Engineer: A tyrosine sits on an exposed strand in the middle of the site on our target, a PqqD family protein from Alphaproteobacteria. Facing it is an 88-residue minibinder.

Target sequence: MIFPPETVFTRSPDPLTTEIDGDVVMMDLASSAYFNLDSIGAAIWARLETPTRFEDLCGELHARYDAPLDIIRRDVAALLADMLTHGLVRKEAT

Starting binder: SRLGPPLKRYELKIRDGRVYVIEYDSATGKRGEEVPAKGNPKVIRMLEKFLDALESGKDPDQVARFEANPELLEALEKMLRRNLALIR

The two are predicted to dock like this:
Amino acid sequence: MIFPPETVFTRSPDPLTTEIDGDVVMMDLASSAYFNLDSIGAAIWARLETPTRFEDLCGELHARYDAPLDIIRRDVAALLADMLTHGLVRKEAT
Amino acid sequence: SRLGPPLKRYELKIRDGRVYVIEYDSATGKRGEEVPAKGNPKVIRMLEKFLDALESGKDPDQVARFEANPELLEALEKMLRRNLALIR
């Protein structure tokens, strides 16, 4: 549901990705699955180019967007969980 | 709570020599209906060959050729934009 604050995420190198009008579109070639991230999801994807702690990601989004931190944590955790399930991001061993 | 941006998931399938797009419901994960892909016929034929090879397990080089072909990547981007618009 929620990750420990110190959990580090980064992009998986496996999907083919491109940007379309501020969205990120990703393809998993092994399964022929496609994924789309809109503006906030695209911002998260951009940040994960570098390994990033869950708490830092949420704090940075909280500074940028007018939404309560607890809502941001819940929504970001749900998105990251989905991306983990589909091999789009990785948790780093630390 | 305010919904954040969900991961939108689609699948491409080949059936009877045609490419179809399937949208998954972001909230429930349920698989939607197959909708025929629309776009440039040359691009559709290239995707048909690629998807057929991938599902048949014939040649890993087909996957590598798809990745190494910038023309196919650009065409895939345009097809995805078009199919995102079709799902309204």
């Amino acid at each position: 549901m929620i990750f420990p604050p110190e959990t580090v995420f980064t992009r998986s190198p496996d999907p083919l990705t491109t940007e379309i009008d501020g969205d990120v579109v990703m393809m998993d070639l092994a399964s022929s699955a496609y994924f789309n991230l809109d503006s906030i999801g695209a911002a998260i994807w951009a940040r994960l180019e570098t390994p990033t702690r869950f708490e830092d990601l949420c704090g940075e989004l909280h500074a940028r967007y007018d939404a309560p931190l607890d809502i941001i944590r819940r929504d970001v955790a749900a998105l990251l969980a989905d991306m983990l399930t589909h091999g789009l991001v990785r948790k780093e061993a630390t | 709570s305010r919904l954040g941006p969900p991961l939108k998931r689609y699948e491409l399938k080949i059936r009877d020599g045609r490419v179809y797009v399937i949208e998954y419901d972001s909230a429930t994960g349920k698989r939607g209906e197959e909708v025929p892909a629309k776009g440039n016929p040359k691009v559709i034929r290239m995707l048909e060959k690629f998807l057929d090879a991938l599902e048949s397990g014939k040649d890993p080089d087909q996957v590598a050729r798809f990745e190494a072909n910038p023309e196919l990547l650009e065409a895939l981007e345009k097809m995805l934009r078009r199919n995102l618009a079709l799902i309204r």

How do they meet?

Analyst: Every structure and binding outcome here is a prediction, with no measurement behind it. The binder's first strand pairs with the target strand carrying that tyrosine, Tyr34. Binder Leu7 rests among target Phe35, Leu37, Asp82, Met83 and Leu88, and the binder's third helix covers the target's sheet. This design is our first reference.

Engineer: Binder Pro6, in the opening loop, grazes target Asn36, and Phe50, in the first helix, leans on target Leu29. Estimate whether P6E with F50L improves, impairs or maintains binding.

Analyst: Likely improves, and this mutant becomes the reference. Glu6 makes backbone hydrogen bonds with target Asp38 despite their like charges, while Leu50 hardly reaches Leu29. The binder shifts, bringing its Leu3 against target Tyr65. Proline lacks a backbone NH, so gaining one plausibly helps, though the two mutations aren't separated here.

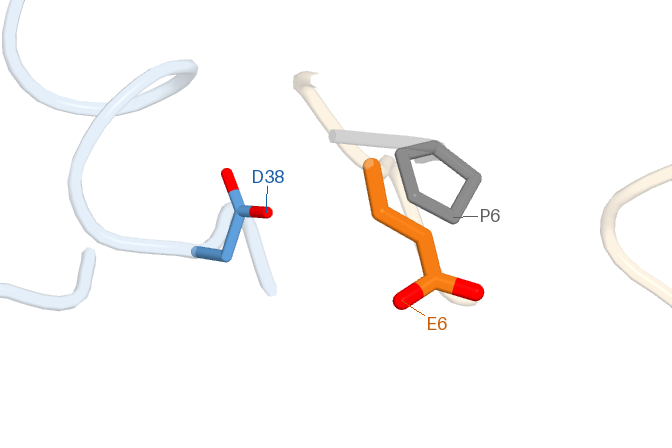
P6E beside target Asp38, with the old side chain gray, the new one orange and target residues blue. In every panel, a dashed line is a polar contact in that particular model; a bond that most other predictions lack is treated as absent in the text.

Engineer: Binder Tyr10, in the first strand, pairs backbones with target Tyr34 and lies against it. Leu76, in the third helix, also contacts Tyr34. I only have budget for mutants that improve binding. Does Y10E with L76F qualify?

Analyst: It doesn't; predicted binding goes down. Glu10 keeps the pairing and adds a hydrogen bond to Tyr34, and Phe76 reaches target Val25 and Met27 too. But the pose moves, and binder Arg9 leaves target His86. The added contacts may not repay the loss of Tyr10's ring.

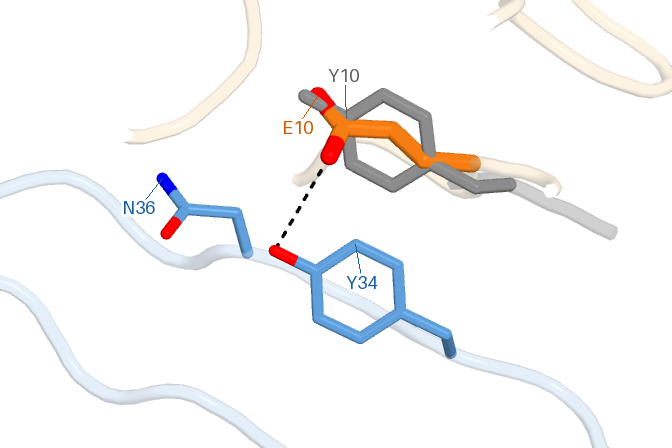
Y10E with target Tyr34 and Asn36.

Engineer: Binder Glu11, in the first strand, brushes target Ser32 and Tyr34, and Glu74, in the third helix, rests on target Ile20. Does E11S with E74D favour binding or disfavour it?

Analyst: Neither, the predictions suggest, so the reference stays. Ser11 still brushes Ser32 and Asp74 still meets Ile20, so the shorter side chains seem to do much the same job.

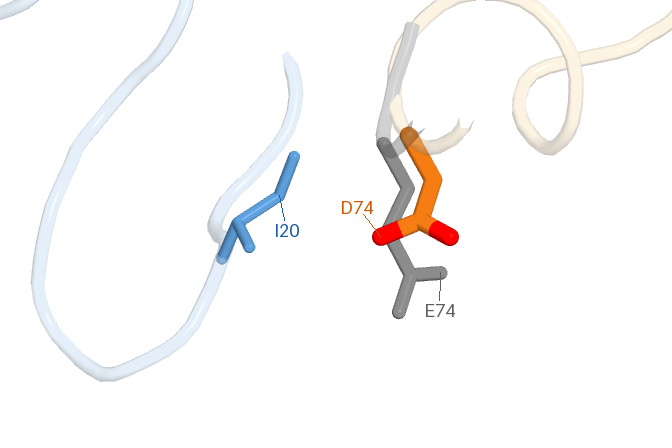
E74D beside target Ile20.

Engineer: Binder Gly4, in the opening loop, hydrogen-bonds through its backbone to target Asp75. Arg9, in the first strand, lies against target Phe35 and His86. Describe the predicted consequence of G4F with R9Y.

Analyst: Decline. The mutant can't be placed reliably, so its contacts are unknown. The loop may need glycine's small size and flexibility, or losing Arg9 may be the cost.

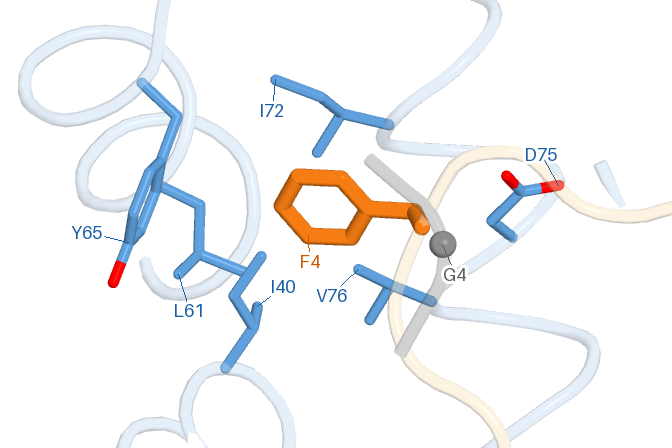
G4F with target Ile40, Tyr65, Asp75 and their neighbours.

Engineer: K8Y with R9A also replaces that arginine, along with its strand neighbour Lys8, whose backbone pairs with target Asn36. True or false: compared with the reference, binding changes very little.

Analyst: False; predicted binding deteriorates sharply, and no dependable pose emerges. Both mutants lacking Arg9 fare badly, which suggests its long side chain matters, but each carries a second mutation.

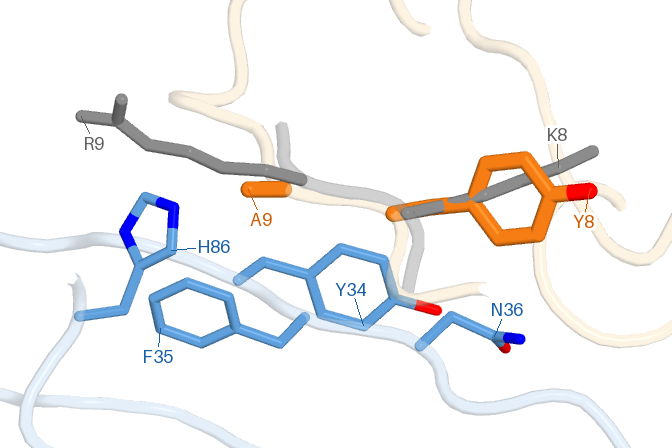
K8Y and R9A with target Tyr34, Phe35, Asn36 and His86.

Engineer: Binder Leu3, in the opening loop, nestles among target Ile40, Tyr65, Ile72 and Asp75, with a backbone hydrogen bond to Asp75. Glu67, in the binder's second helix, has no lasting contact. Would you expect L3Q with E67S to loosen the hold?

Analyst: Yes, the modelled hold loosens. Neither new residue settles on the target, and binder Gly4 and Glu6 lose their backbone hydrogen bonds. Leucine probably pins the loop to a greasy patch that polar glutamine suits poorly.

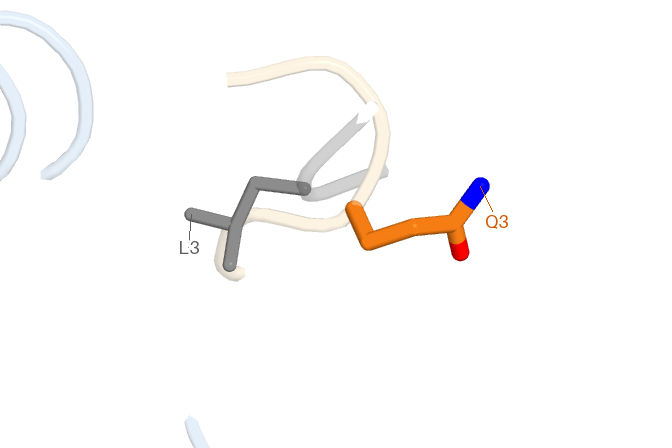
L3Q, with the old binder laid onto the new pose and no target residue near enough to draw.

Engineer: L3R replaces the same leucine, and E77Y replaces a third-helix glutamate lying on target Ile20 and Val25, near Asp23. Do you estimate that the pair improves, impairs or maintains binding?

Analyst: Likely impairs. Arg3 only skims target Asp75, Tyr77 finds no stable partner, and the same loop hydrogen bonds disappear. Any relief of repulsion near Asp23 seems outweighed by lost packing.

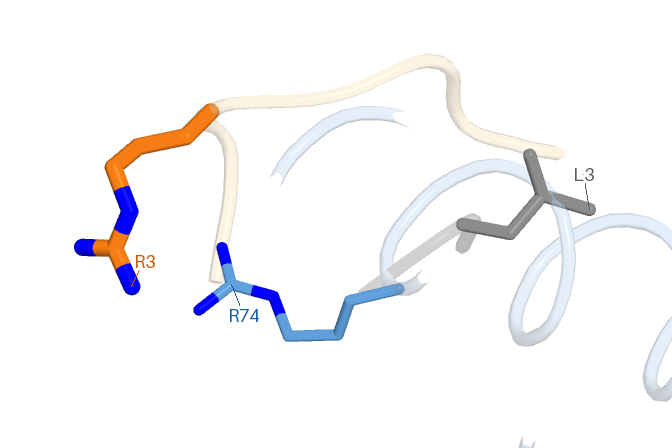
L3R near target Arg74, with the old binder laid onto the new pose.

Engineer: L3D changes that leucine again, while L7W changes the first-strand leucine among target Phe35, Leu37, Asp82 and Leu88. If I can only pay for improvements, does this mutant qualify?

Analyst: It doesn't; computed binding falls steeply, with no trustworthy pose to inspect. Aspartate would bring negative charge to a hydrophobic patch beside target Asp75, and tryptophan may overfill Leu7's pocket. Either could be responsible.

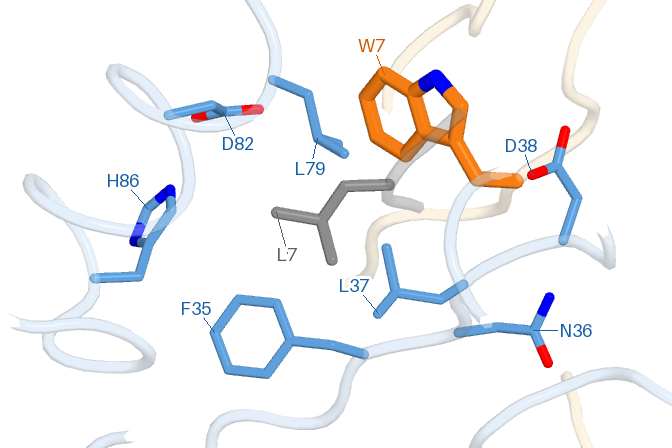
L7W laid onto the earlier design's pose, with target residues including Phe35, Leu37 and Asp82.

Engineer: Binder Ser26, in a loop, and Met79, in the third helix, have no persistent target contacts. Does S26V with M79E favour binding or disfavour it?

Analyst: It strongly favours predicted binding, and both mutations join the reference. Val26 meets target Asp82, while Glu79 lies against target Val25 and Asn36 and hydrogen-bonds to the latter. In the shifted pose, binder Leu12 also pairs backbones with target Ser32. Engaging two idle positions probably helps, though neither can take sole credit.

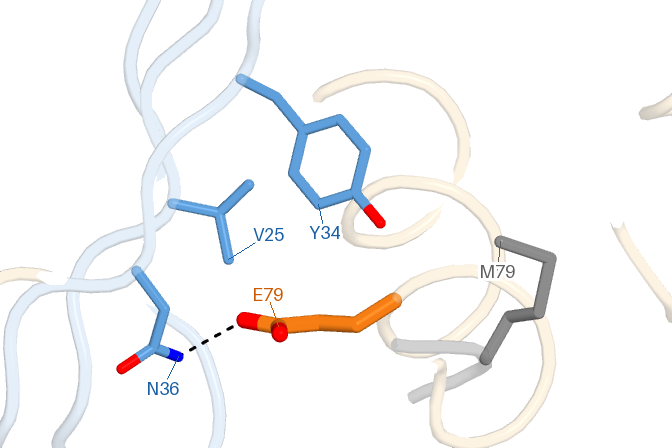
M79E with target Val25, Tyr34 and Asn36.

Engineer: Binder Leu3 still occupies its patch, and Leu51, in the first helix, just reaches target Ser32. Give me a verdict on the expected effect of L3M with L51I.

Analyst: Decline, and a large one. Met3 contacts target Ile40, Tyr65, Ala67 and Ile72 but lacks the backbone bond to Asp75. Ile51 sits clear of the target, and the pose shifts. Hydrophobicity alone may be insufficient at position 3, or beta-branched isoleucine may disturb the helix.

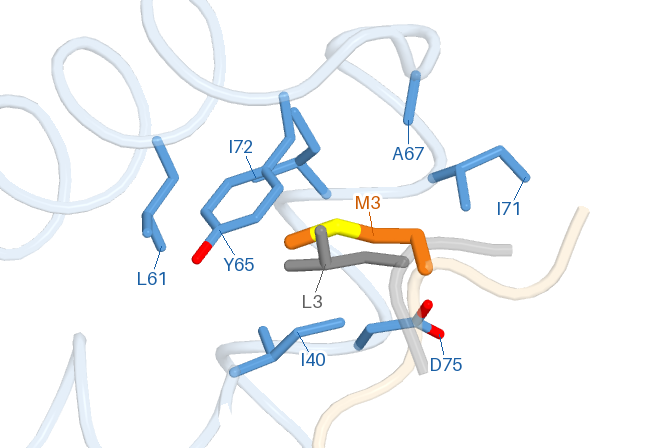
L3M among target residues including Ile40, Tyr65, Ala67, Ile72 and Asp75.

Engineer: Binder Glu74 now only grazes target Ile20. True or false: E74R changes binding very little.

Analyst: False; modelled binding deteriorates. Arg74 holds no contact, and as the binder moves, its Leu50 leaves target Leu29 and its Lys78 leaves Ile20. Aspartate was tolerated here earlier, so negative charge may help position the helix, but direct contacts don't explain the loss.

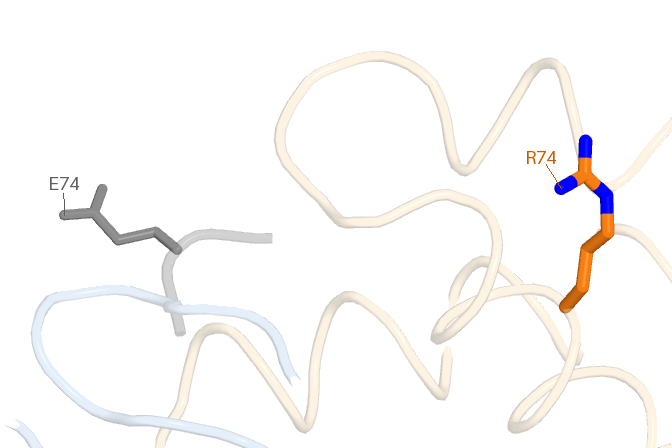
E74R, with the old binder overlaid on the new pose and no target residue within drawing range.

Engineer: Binder Leu7 remains among target Phe35, Leu37, Asp82 and Leu88. Would you expect L7R alone to loosen the hold?

Analyst: Yes, it is predicted to loosen greatly. Arg7 is out of the pocket, only brushing target Asp38, Asp75 and Ala78, and binder Leu3 and Gly4 lose their bonds to Asp75. This mostly hydrophobic pocket apparently rejects a charge, and the neighbouring loop suffers too.

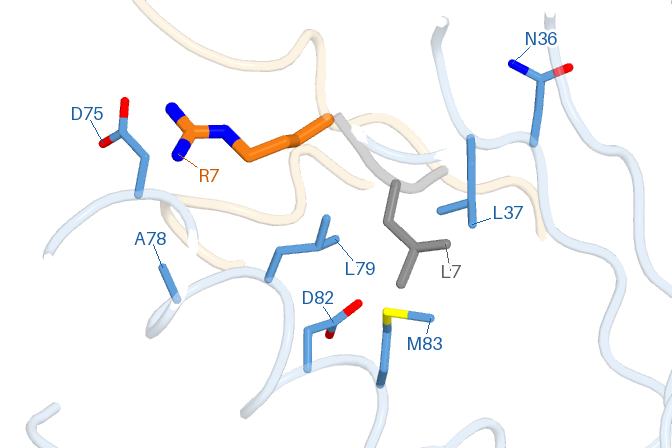
L7R with target Leu37, Asp75, Ala78, Asp82 and nearby residues.

Engineer: Binder Glu11 lightly touches target Ser32 and Ala33, while Leu76 covers target Val25, Met27 and Tyr34. Estimate whether E11M with L76I improves, impairs or maintains binding.

Analyst: Likely impairs, severely. Met11 stays peripheral, and Ile76 keeps only a glancing contact with Met27. Isoleucine branches closer to the backbone than leucine, which could explain the lost packing, although E11M may contribute.

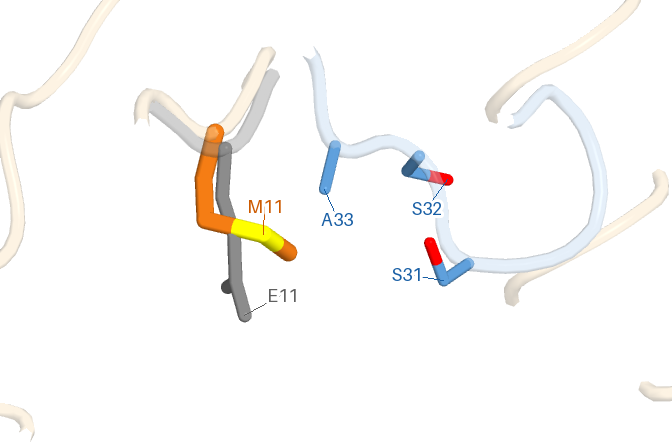
E11M beside target Ser31, Ser32 and Ala33.

Engineer: Binder Val63, in the second helix, makes no sustained contact. Does V63H favour binding or disfavour it?

Analyst: Favours it, by a large predicted margin, making this the reference. His63 makes no sustained contact either, but the binder resettles. Its Leu7 gains target Met83, its Val26 gains target His86, and its Arg45 forms a salt bridge with target Asp21. Some contacts go, including binder Leu12's pairing with target Ser32. The effect looks indirect, perhaps through helix packing, and the contacts don't reveal its cause.

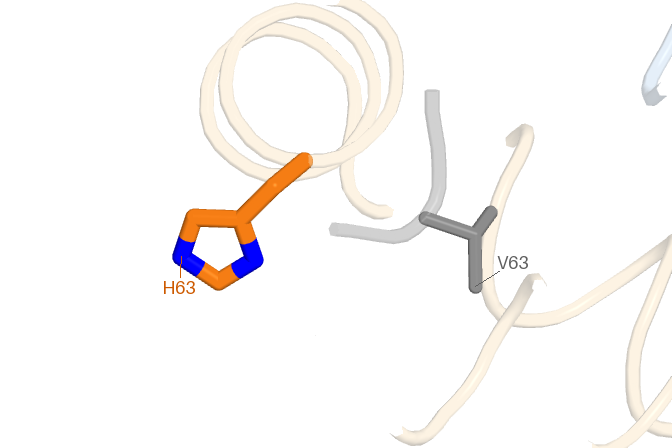
V63H, with the old binder laid onto the new pose and no target residue close enough to show.

Engineer: Binder Glu6 lies against target Asp38 and hydrogen-bonds to it through its backbone. E6P restores the starting proline. What is the predicted consequence?

Analyst: Decline, a steep one. Pro6 scarcely touches Asp38, the hydrogen bonds vanish, and binder Leu7 loses target Met83 and Leu88 while gaining Leu79. This isolates position 6 and supports the idea that its backbone NH matters, without showing that glutamate is the ideal side chain.

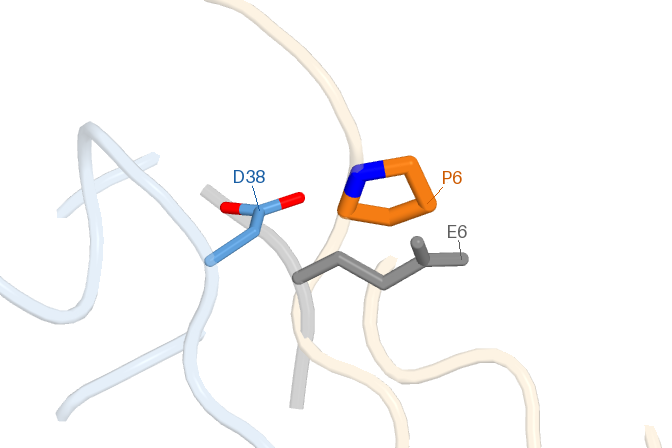
E6P beside target Asp38.

Engineer: Next door in the loop, binder Pro5 sits against target Ile40, Ile44 and Leu79. True or false: P5I changes binding very little.

Analyst: False; computed binding deteriorates badly. Ile5 touches the same residues, but binder Leu3 loses target Ile40 and Tyr65, and Gly4 loses its bond to target Asp75. Proline's ring probably holds the loop in a shape that places its neighbours.

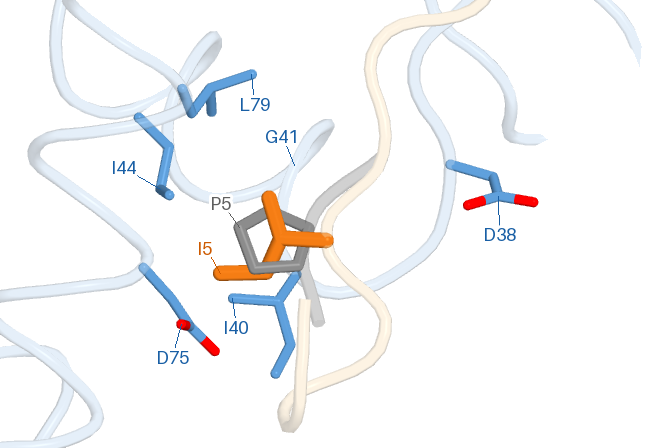
P5I among target residues including Ile40, Ile44 and Leu79.

Engineer: Which design comes out best overall?

Analyst: The one carrying P6E, S26V, F50L, V63H and M79E, which is predicted to bind far better than the start, with a confidently modelled interface.

Its sequence: SRLGPELKRYELKIRDGRVYVIEYDVATGKRGEEVPAKGNPKVIRMLEKLLDALESGKDPDQHARFEANPELLEALEKELRRNLALIR

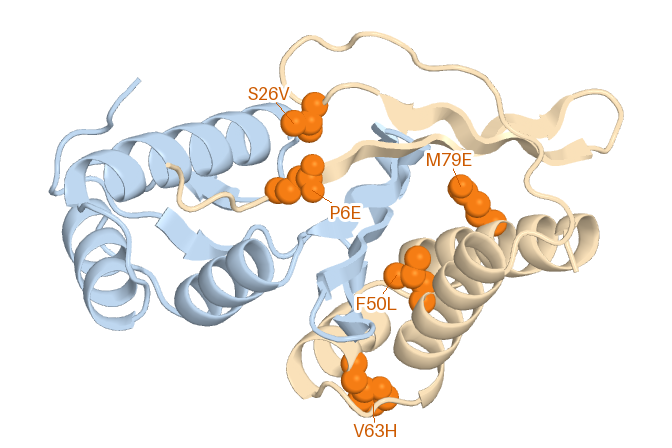
The whole final complex, with the target pale blue, the binder pale orange and side chains that differ from the start as orange spheres.

Engineer: What does this target want from a binder?

Analyst: The predictions favour a paired strand secured by hydrophobic anchors. Binder Lys8 and Tyr10 pair backbones with target Asn36 and Tyr34, while Arg9 lies over target Phe35 and His86. Leucine is preferred at binder position 7, by target Phe35 and Leu37, and at position 3, by target Ile40 and Tyr65. Between them, the loop does best with Gly4, a rigid Pro5 and a backbone NH at position 6 for target Asp38.

Over the target's sheet, they favour mostly nonpolar cover. In the final pose, binder Met46, Leu47 and Leu50 gather at target Tyr34, and binder Leu76 and Leu80 at target Met27. Binder Glu79 now hydrogen-bonds to Tyr34, Arg45 pairs with target Asp21, and Val26 rests on target Asp82 and His86.

They disfavour charged or polar replacements for the leucine anchors, proline at position 6 and isoleucine at position 5. Even mutants with conservative swaps at Leu3 or Leu76 fare poorly, though a second mutation accompanies each. Positions with little direct contact, such as 63 and 74, also deserve attention, because they can move predicted binding in either direction.